A binder to this site on the DUF5348 domain-containing protein from Bacillales faces mixed chemistry: it must cover hydrophobic side chains on the target's strands while accommodating the charged and polar groups beside them. Every gain, loss or tie described here, like every structure, is estimated by computation rather than measured.

Target sequence: MSRGILVFDQSEQEWRAWIGQEAYYIVQGDTFELRVQNRYFRAFLEKDWEWFVTLNYEVVFTLHPQEVYKIRINKQHHMKVGTPF

Starting nanobody: EVQLLESGGGEVQPGGSLRLSCAASGFTVSTYNMSWYRQAPGKQREWVSTIFWNGYGLYAESVKGRFTISRDNAKNTLYLQMSSLRAEDTAVYYCATPARPGSSGIGPDDMAYWGQGTLVTVKP

Predicted complex (target, then binder):
């Protein structure tokens, strides 16, 4: 698991995980870990009218495009942006 | 026409401070992910910091806690506040932006526009 941030890409209207200088796609149906109050929770990403995650299969947590979230991802489970090799 | 003009470089003693500016024209800085890079003599250009469209700043490990990226939207200007400067910070500093607003990627190959650079020298 790599630590990074979740930042909204305004031009593509989708989330990106930033690990150092590398960006990874984070799309609906993806799982990662979201940091809330210094603890990491399993997060399942969805969108209806708003973006949200379901934390630990139980709790809905709304994601706001203006906010930056601290996350952990397994880089092997996500496509890297700009280098599809 | 996109232009980026850096200023604020100069000579400074170790432990000193400088603020670099990057005046932008031809686009609105607050809609772009904008970056600072630097290149020391004989070295590869390295990423320093990025400010995302939503105002969040990201930093290279070597500058965390010492440098602060910011912007002034009314002046359409990007800043780099540098403090606790060290000899290894001596370089030409460049601002850069990708071709599209909010575009992903902050590597040098992702940048469409570059300034001419401003020299920062930290004297022993």
């Amino acid at each position: 698991m790599s630590r990074g941030i979740l930042v909204f890409d305004q031009s593509e209207q989708e989330w990106r995980a930033w690990i150092g200088q590398e960006a990874y796609y984070i799309v609906q149906g993806d799982t990662f870990e979201l940091r809330v109050q210094n603890r990491y929770f399993r997060a399942f990403l969805e969108k209806d009218w708003e973006w949200f995650v379901t934390l630990n299969y139980e709790v809905v947590f709304t994601l706001h495009p203006q906010e930056v979230y601290k996350i952990r991802i397994n880089k092997q489970h996500h496509m890297k942006v700009g280098t599809p090799f | 026409e996109v232009q980026l003009l850096e200023s604020g470089g100069g000579e400074v003693q170790p432990g000193g401070s400088l603020r670099l500016s990057c005046a932008a024209s031809g686009f609105t800085v607050s809609t772009y992910n904008m970056s600072w890079y630097r290149q020391a003599p004989g070295k590869q250009r390295e990423w320093v910091s990025t400010i995302f469209w939503n105002g969040y700043g990201l930093y290279a490990e070597s500058v965390k806690g010492r440098f602060t990226i910011s912007r002034d939207n009314a002046k359409n200007t990007l800043y780099l506040q540098m403090s606790s400067l060290r000899a290894e910070d001596t370089a030409v500093y460049y601002c850069a932006t990708p071709a599209r607003p909010g575009s992903s990627g902050i590597g040098p190959d992702d940048m469409a526009y570059w300034g001419q650079g401003t020299l920062v020298t930290v004297k022993p």

Numbering is sequential along each chain. The nanobody's CDR2 sets Phe52, Trp53 and Tyr56 against a target surface including Ile5, Val7, Phe8, Trp18 and Val68, while CDR3 reaches target Asp9, Trp18 and Gln21. Each step is compared with the reference, the best design so far.

## Step 1: Gly102His

Predicted affinity decreases with Gly102His. This CDR3 glycine grazes target Asp9, Gln10 and Ser11. A ring may be too bulky there, but the variant has no reliable pose to confirm it.

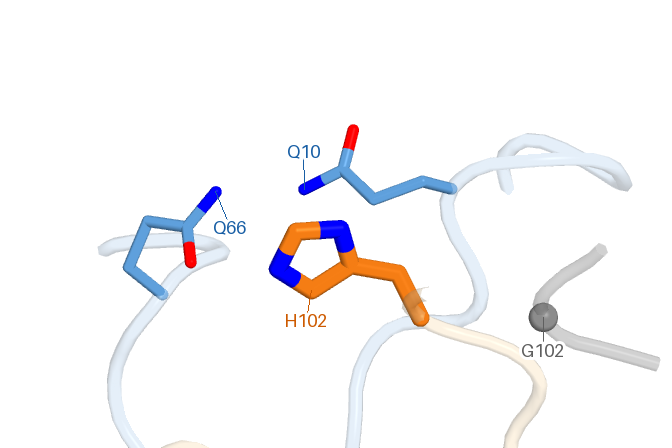
Gly102His with target Gln10 and Gln66; close-ups show old side chains in gray, new ones in orange and target residues in blue. Throughout, dashed lines are the polar contacts of just the one model drawn; a bond that most other predictions lack is treated as absent in the text.

## Step 2: Gly102Gln and Gly107His

Together, Gly102Gln and Gly107His underperform in silico. Neither glycine makes firm target contact, and the variant cannot be placed confidently. Lost loop flexibility is one possible cause.

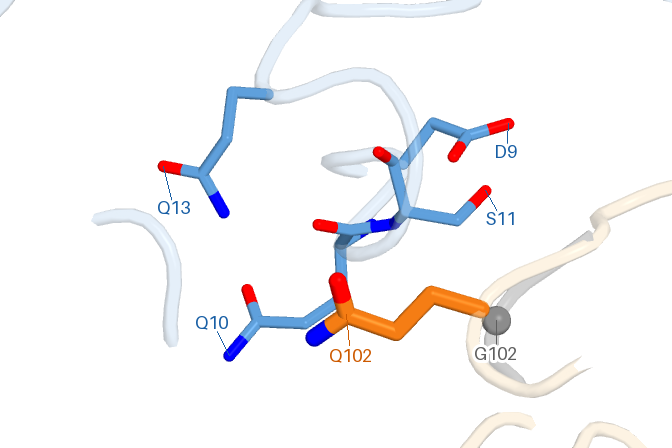
Gly102Gln, overlaid on the reference pose, with target Asp9, Gln10, Ser11 and Gln13.

## Step 3: Phe52Ile

Phe52Ile leaves predicted affinity about unchanged. Isoleucine, also hydrophobic, keeps the contacts with target Val7 and Trp18. Binder Asn33 and Leu58 gain contact with that tryptophan, while binder Asn54 loses target Gln66. Phenylalanine stays.

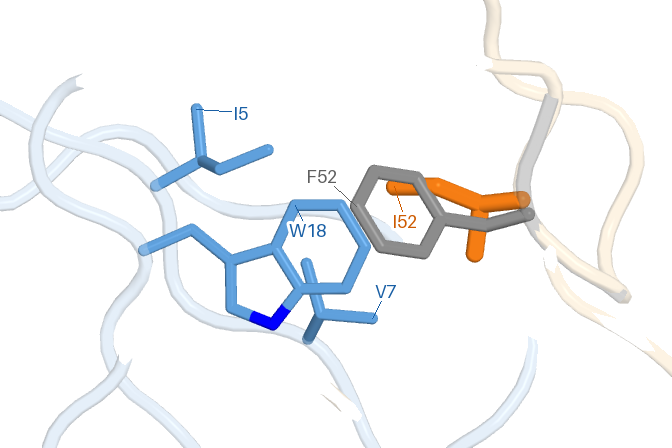
Phe52Ile with target Ile5, Val7 and Trp18.

## Step 4: Phe52Tyr and Leu58Arg

Predicted binding is weaker with Phe52Tyr and Leu58Arg. Leu58 in CDR2 skims target Ile5 and Gly20. No dependable pose emerges, but adding a hydroxyl and a charge may suit this hydrophobic patch poorly.

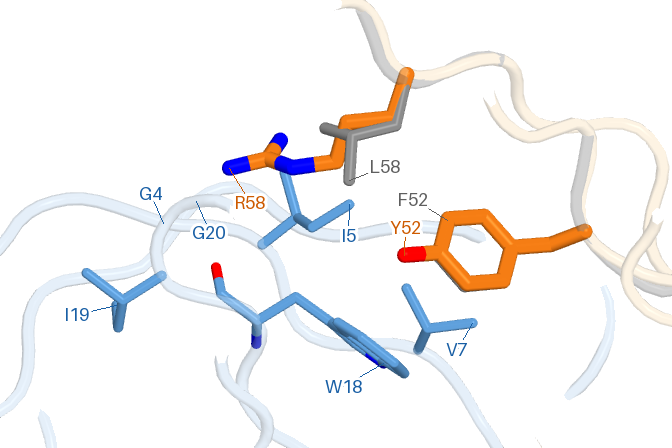
Phe52Tyr and Leu58Arg, overlaid on the reference pose, with target Ile5, Val7, Trp18 and Gly20.

## Step 5: Asn54Met and Ser104Ala

With Asn54Met and Ser104Ala, predicted affinity increases. Methionine keeps asparagine's contact with target Gln66 and extends to Val68, a fitting hydrophobic partner. Alanine gives up serine's hydrogen bonds to target Asp9 and contact with Arg16, only brushing target Trp18 and Ala23. The added packing may outweigh those losses, though neither swap is tested alone. Both enter the reference.

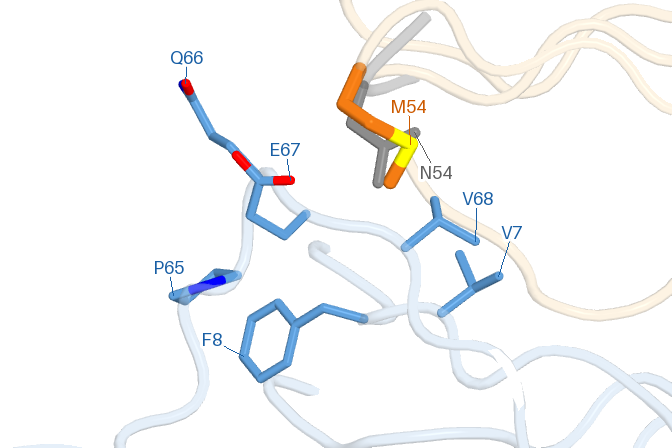
Asn54Met with target Pro65, Gln66 and Val68.

## Step 6: Gly102Ser and Ser103Pro

The pair Gly102Ser and Ser103Pro outperforms the reference in silico. Ser102 turns a glancing contact with target Asp9 into a hydrogen bond. Position 103 shifts from skirting that aspartate to lightly touching target Trp18 and Val81, and binder Leu58 settles against target Ile5. Proline may stiffen the loop in a useful shape. Both swaps carry forward.

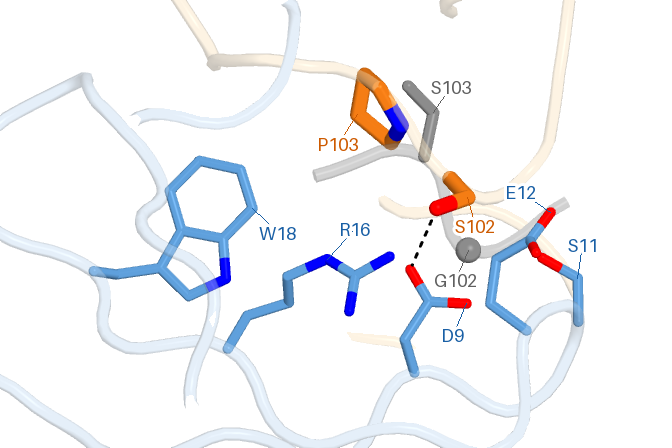
Gly102Ser and Ser103Pro, with the old binder overlaid on the new pose, beside target Asp9, Ser11 and Trp18.

## Step 7: Ser102Asn and Ala104Phe

Predicted affinity decreases sharply with Ser102Asn and Ala104Phe. In the current reference, Ser102 bonds to target Asp9, while Ala104 now shares a backbone hydrogen bond with target Ala23 and rests against Val81. Larger side chains could disturb either position; the variant's pose is unresolved.

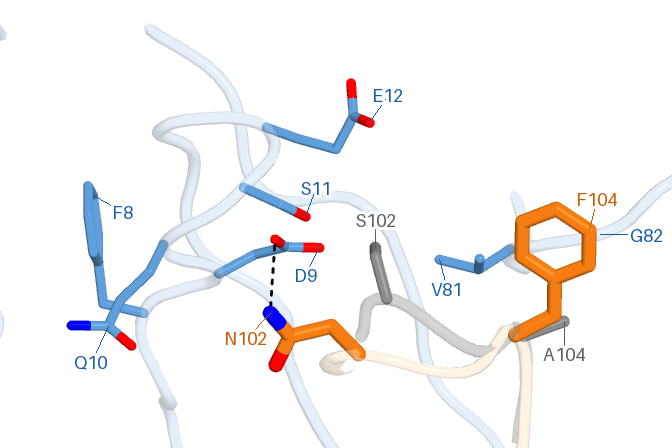
Ser102Asn and Ala104Phe with target Asp9, Val81 and Gly82.

## Step 8: Met54Gln and Ala104Ser

Met54Gln with Ala104Ser makes predicted binding weaker. Glutamine still meets target Gln66 and Val68 and adds hydrogen bonds to the target backbone at Phe8 and Pro65, while binder Ser102 gains packing against target Asp9. Ser104, however, loses the bond to target Ala23 and most contact with Val81. New hydrogen bonds may not repay the cost of stripping water from polar groups.

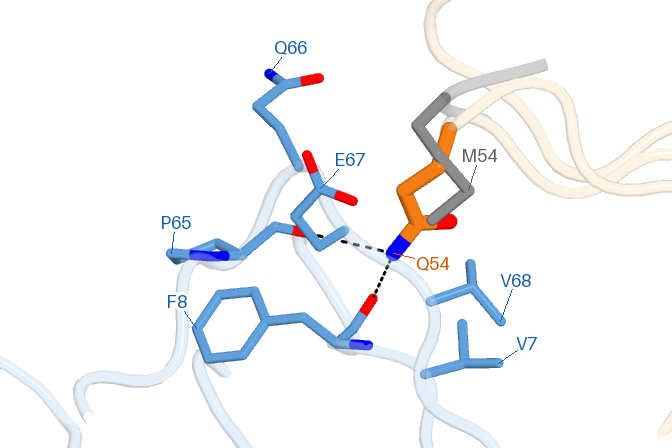
Met54Gln with target Phe8, Pro65, Gln66 and Val68.

## Step 9: Trp53Met and Ser102Tyr

Trp53Met plus Ser102Tyr underperforms greatly in silico. Trp53 hydrogen-bonds to the backbone of target Phe8 and lies against target Gln10, Pro65 and Gln66. Methionine's side chain cannot donate that bond, and tyrosine may crowd target Asp9. Without a trustworthy pose, both explanations are tentative.

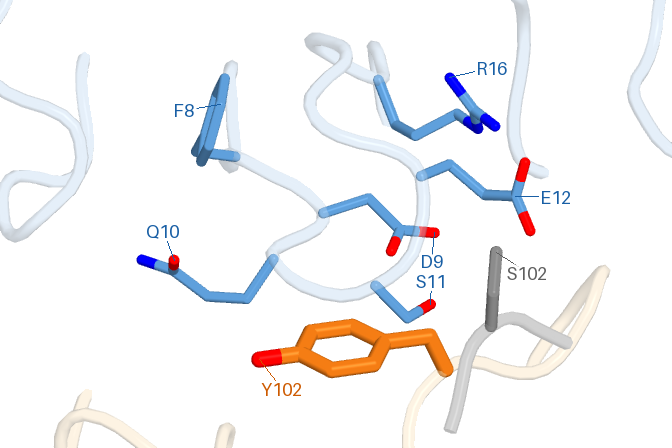
Ser102Tyr with target Asp9, Ser11 and Arg16.

## Step 10: Arg100Ser and Ser102Gly

Predicted binding is far weaker after Arg100Ser and Ser102Gly. Arg100 has no stable target partner, whereas glycine removes the hydroxyl that bonds to target Asp9. That loss is a plausible cause, although the variant finds no clear pose.

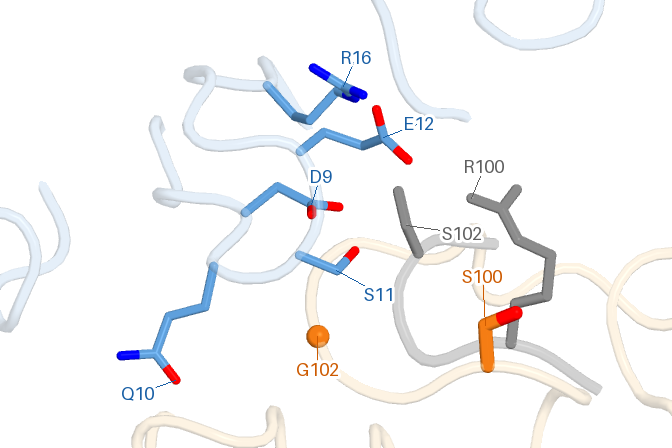
Arg100Ser and Ser102Gly, overlaid on the reference pose, with target Asp9, Glu12 and Arg16.

## Step 11: Ala104Phe

Ala104Phe alone decreases predicted affinity steeply. No convincing pose remains, suggesting that the ring cannot fit where alanine meets target Ala23 and Val81. This swap could account for step 7, leaving the effect of Ser102Asn unknown.

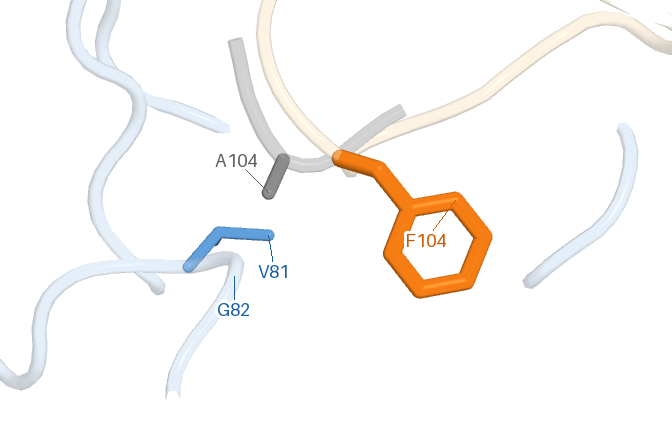
Ala104Phe with target Val81 and Gly82.

## Step 12: Ala104Thr

Ala104Thr roughly matches the reference in silico. Threonine loses the backbone bond to target Ala23 but fits against Val81 and Gly82, and binder Pro103 gains packing with target Trp18. These changes may cancel out. Alanine is retained.

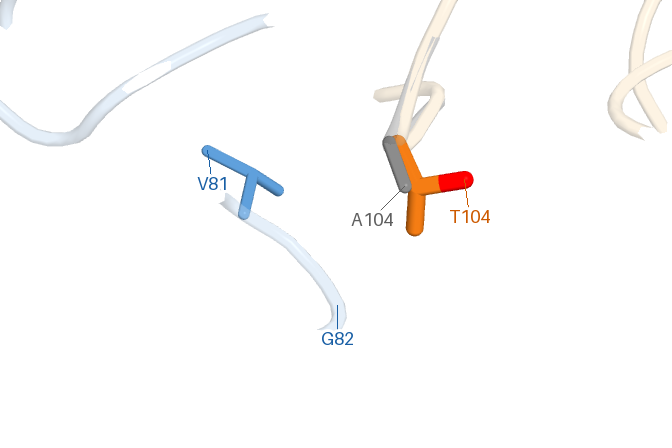
Ala104Thr with target Val81 and Gly82.

## Step 13: Met54Gln and Gly105Leu

Combining Met54Gln and Gly105Leu makes predicted binding much weaker. Gly105 only brushes target Trp18 and Gln21, so leucine might distort the loop, while glutamine brings polarity beside target Val68. The pose is uncertain, and the two effects cannot be separated.

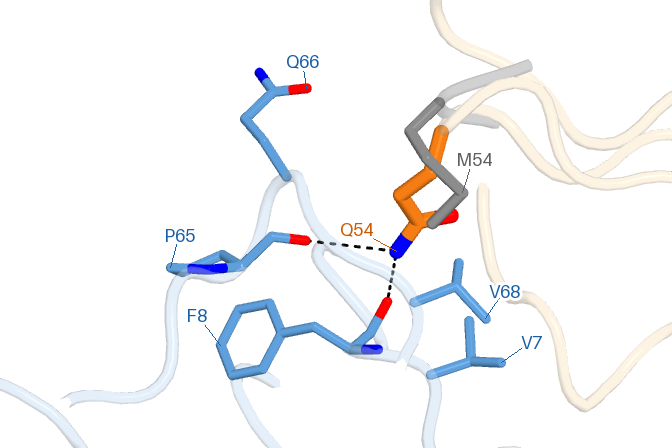
Met54Gln with target Phe8, Gln66 and Val68.

## Step 14: Gly105Arg and Ile106Ser

Predicted affinity decreases with Gly105Arg and Ile106Ser. Serine still touches and hydrogen-bonds to target Gln21 but lacks isoleucine's contact with target Trp18. Arginine reaches target Val81 and Gly82, while binder Ala104 loses that valine. Binder Ser102 and Pro103 gain packing on target Asp9 and Trp18, respectively, apparently too little to compensate.

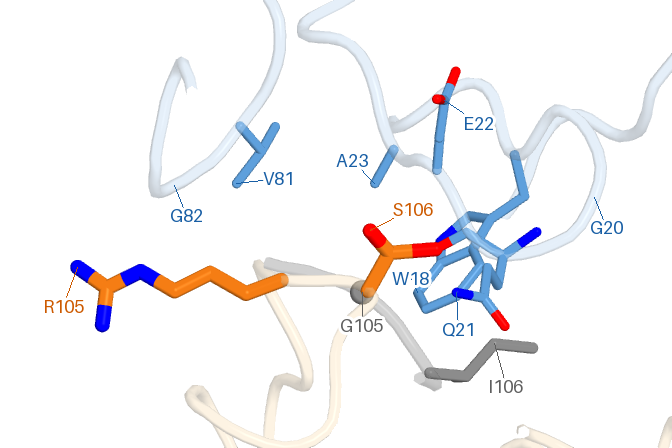
Gly105Arg and Ile106Ser with target Trp18, Gln21, Val81 and Gly82.

## Step 15: Leu58Glu and Gly107Tyr

Leu58Glu and Gly107Tyr underperform by a wide margin in silico. Leu58 covers target Ile5, an unlikely partner for a carboxylate, and Gly107 grazes target Gln21. Charge or bulk could be responsible, as the variant cannot be positioned reliably.

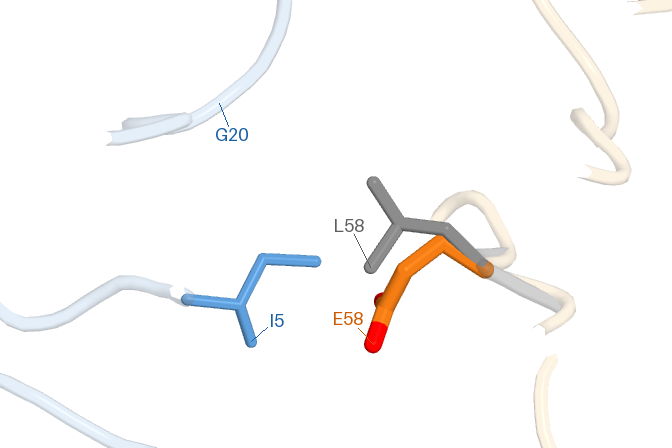
Leu58Glu, overlaid on the reference pose, with target Ile5 and Gly20.

## Step 16: Phe52Leu

With Phe52Leu, predicted binding is far weaker. Phenylalanine now spans target Ile5, Val7 and Trp18, and leucine yields no credible pose. Since isoleucine is tolerated in the starting design, side-chain shape or the surrounding swaps probably matter beyond hydrophobicity.

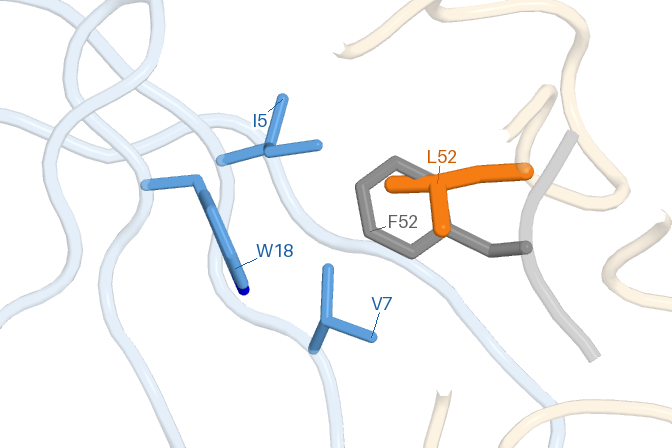
Phe52Leu with target Ile5, Val7 and Trp18.

## Step 17: Arg100Ser

Arg100Ser by itself increases predicted affinity and joins the reference. Neither residue holds a steady target contact, so the contacts do not explain the gain. The result does point to Ser102Gly as the harmful swap in step 10.

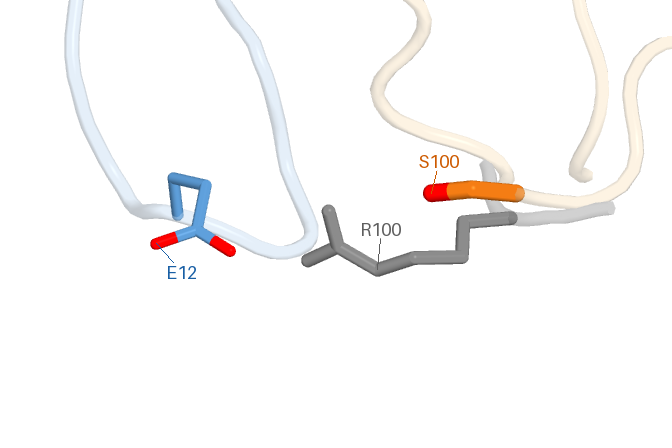
Arg100Ser with target Glu12.

## Step 18: Pro101Glu and Pro103Leu

Pro101Glu and Pro103Leu bring a large decrease in predicted affinity. Pro101 only skims target Asp9 and Ser11, as Pro103 does target Trp18, Ala23 and Val81. The prolines may serve mainly to shape CDR3, although the variant offers no firm pose to check.

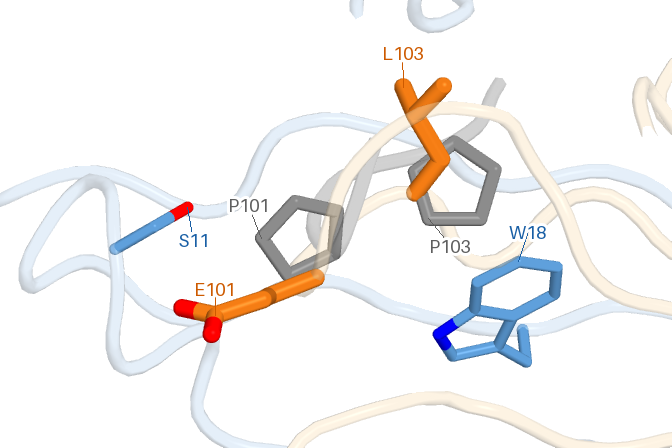
Pro101Glu and Pro103Leu, overlaid on the reference pose, with target Ser11 and Trp18.

## What the predictions favor

The best design comes from step 17 and carries Asn54Met, Arg100Ser, Gly102Ser, Ser103Pro and Ser104Ala. It far outperforms the start in silico, with an interface predicted at moderate confidence.

Final nanobody: EVQLLESGGGEVQPGGSLRLSCAASGFTVSTYNMSWYRQAPGKQREWVSTIFWMGYGLYAESVKGRFTISRDNAKNTLYLQMSSLRAEDTAVYYCATPASPSPAGIGPDDMAYWGQGTLVTVKP

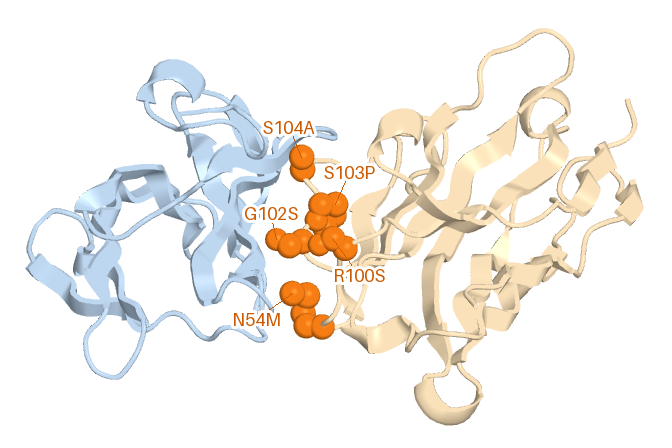
The final complex, with the target pale blue, the binder pale orange and side chains that differ from the start as orange spheres.

In CDR2, the predictions favor hydrophobic cover: Phe52 over target Ile5, Val7 and Trp18, with binder Met54, Tyr56 and Leu58 completing the patch across target Ile5 and Val68. Binder Trp53 supplies both a broad ring and a hydrogen bond to the target backbone, and framework Trp47 rests against target Gln21.

In CDR3, they favor a small hydrogen-bonding serine at 102 for target Asp9, a compact alanine or threonine at 104 beside target Val81, and hydrophobic Ile106 against target Trp18. Serine is preferred to arginine at 100, and the prolines at 101 and 103 appear worth keeping. They disfavor leucine at 52 and phenylalanine at 104, as well as histidine at 102. Less certainly, because the evidence comes from paired swaps, they also disfavor glutamine at 54, charge at 58, and bulky replacements for Gly105 and Gly107.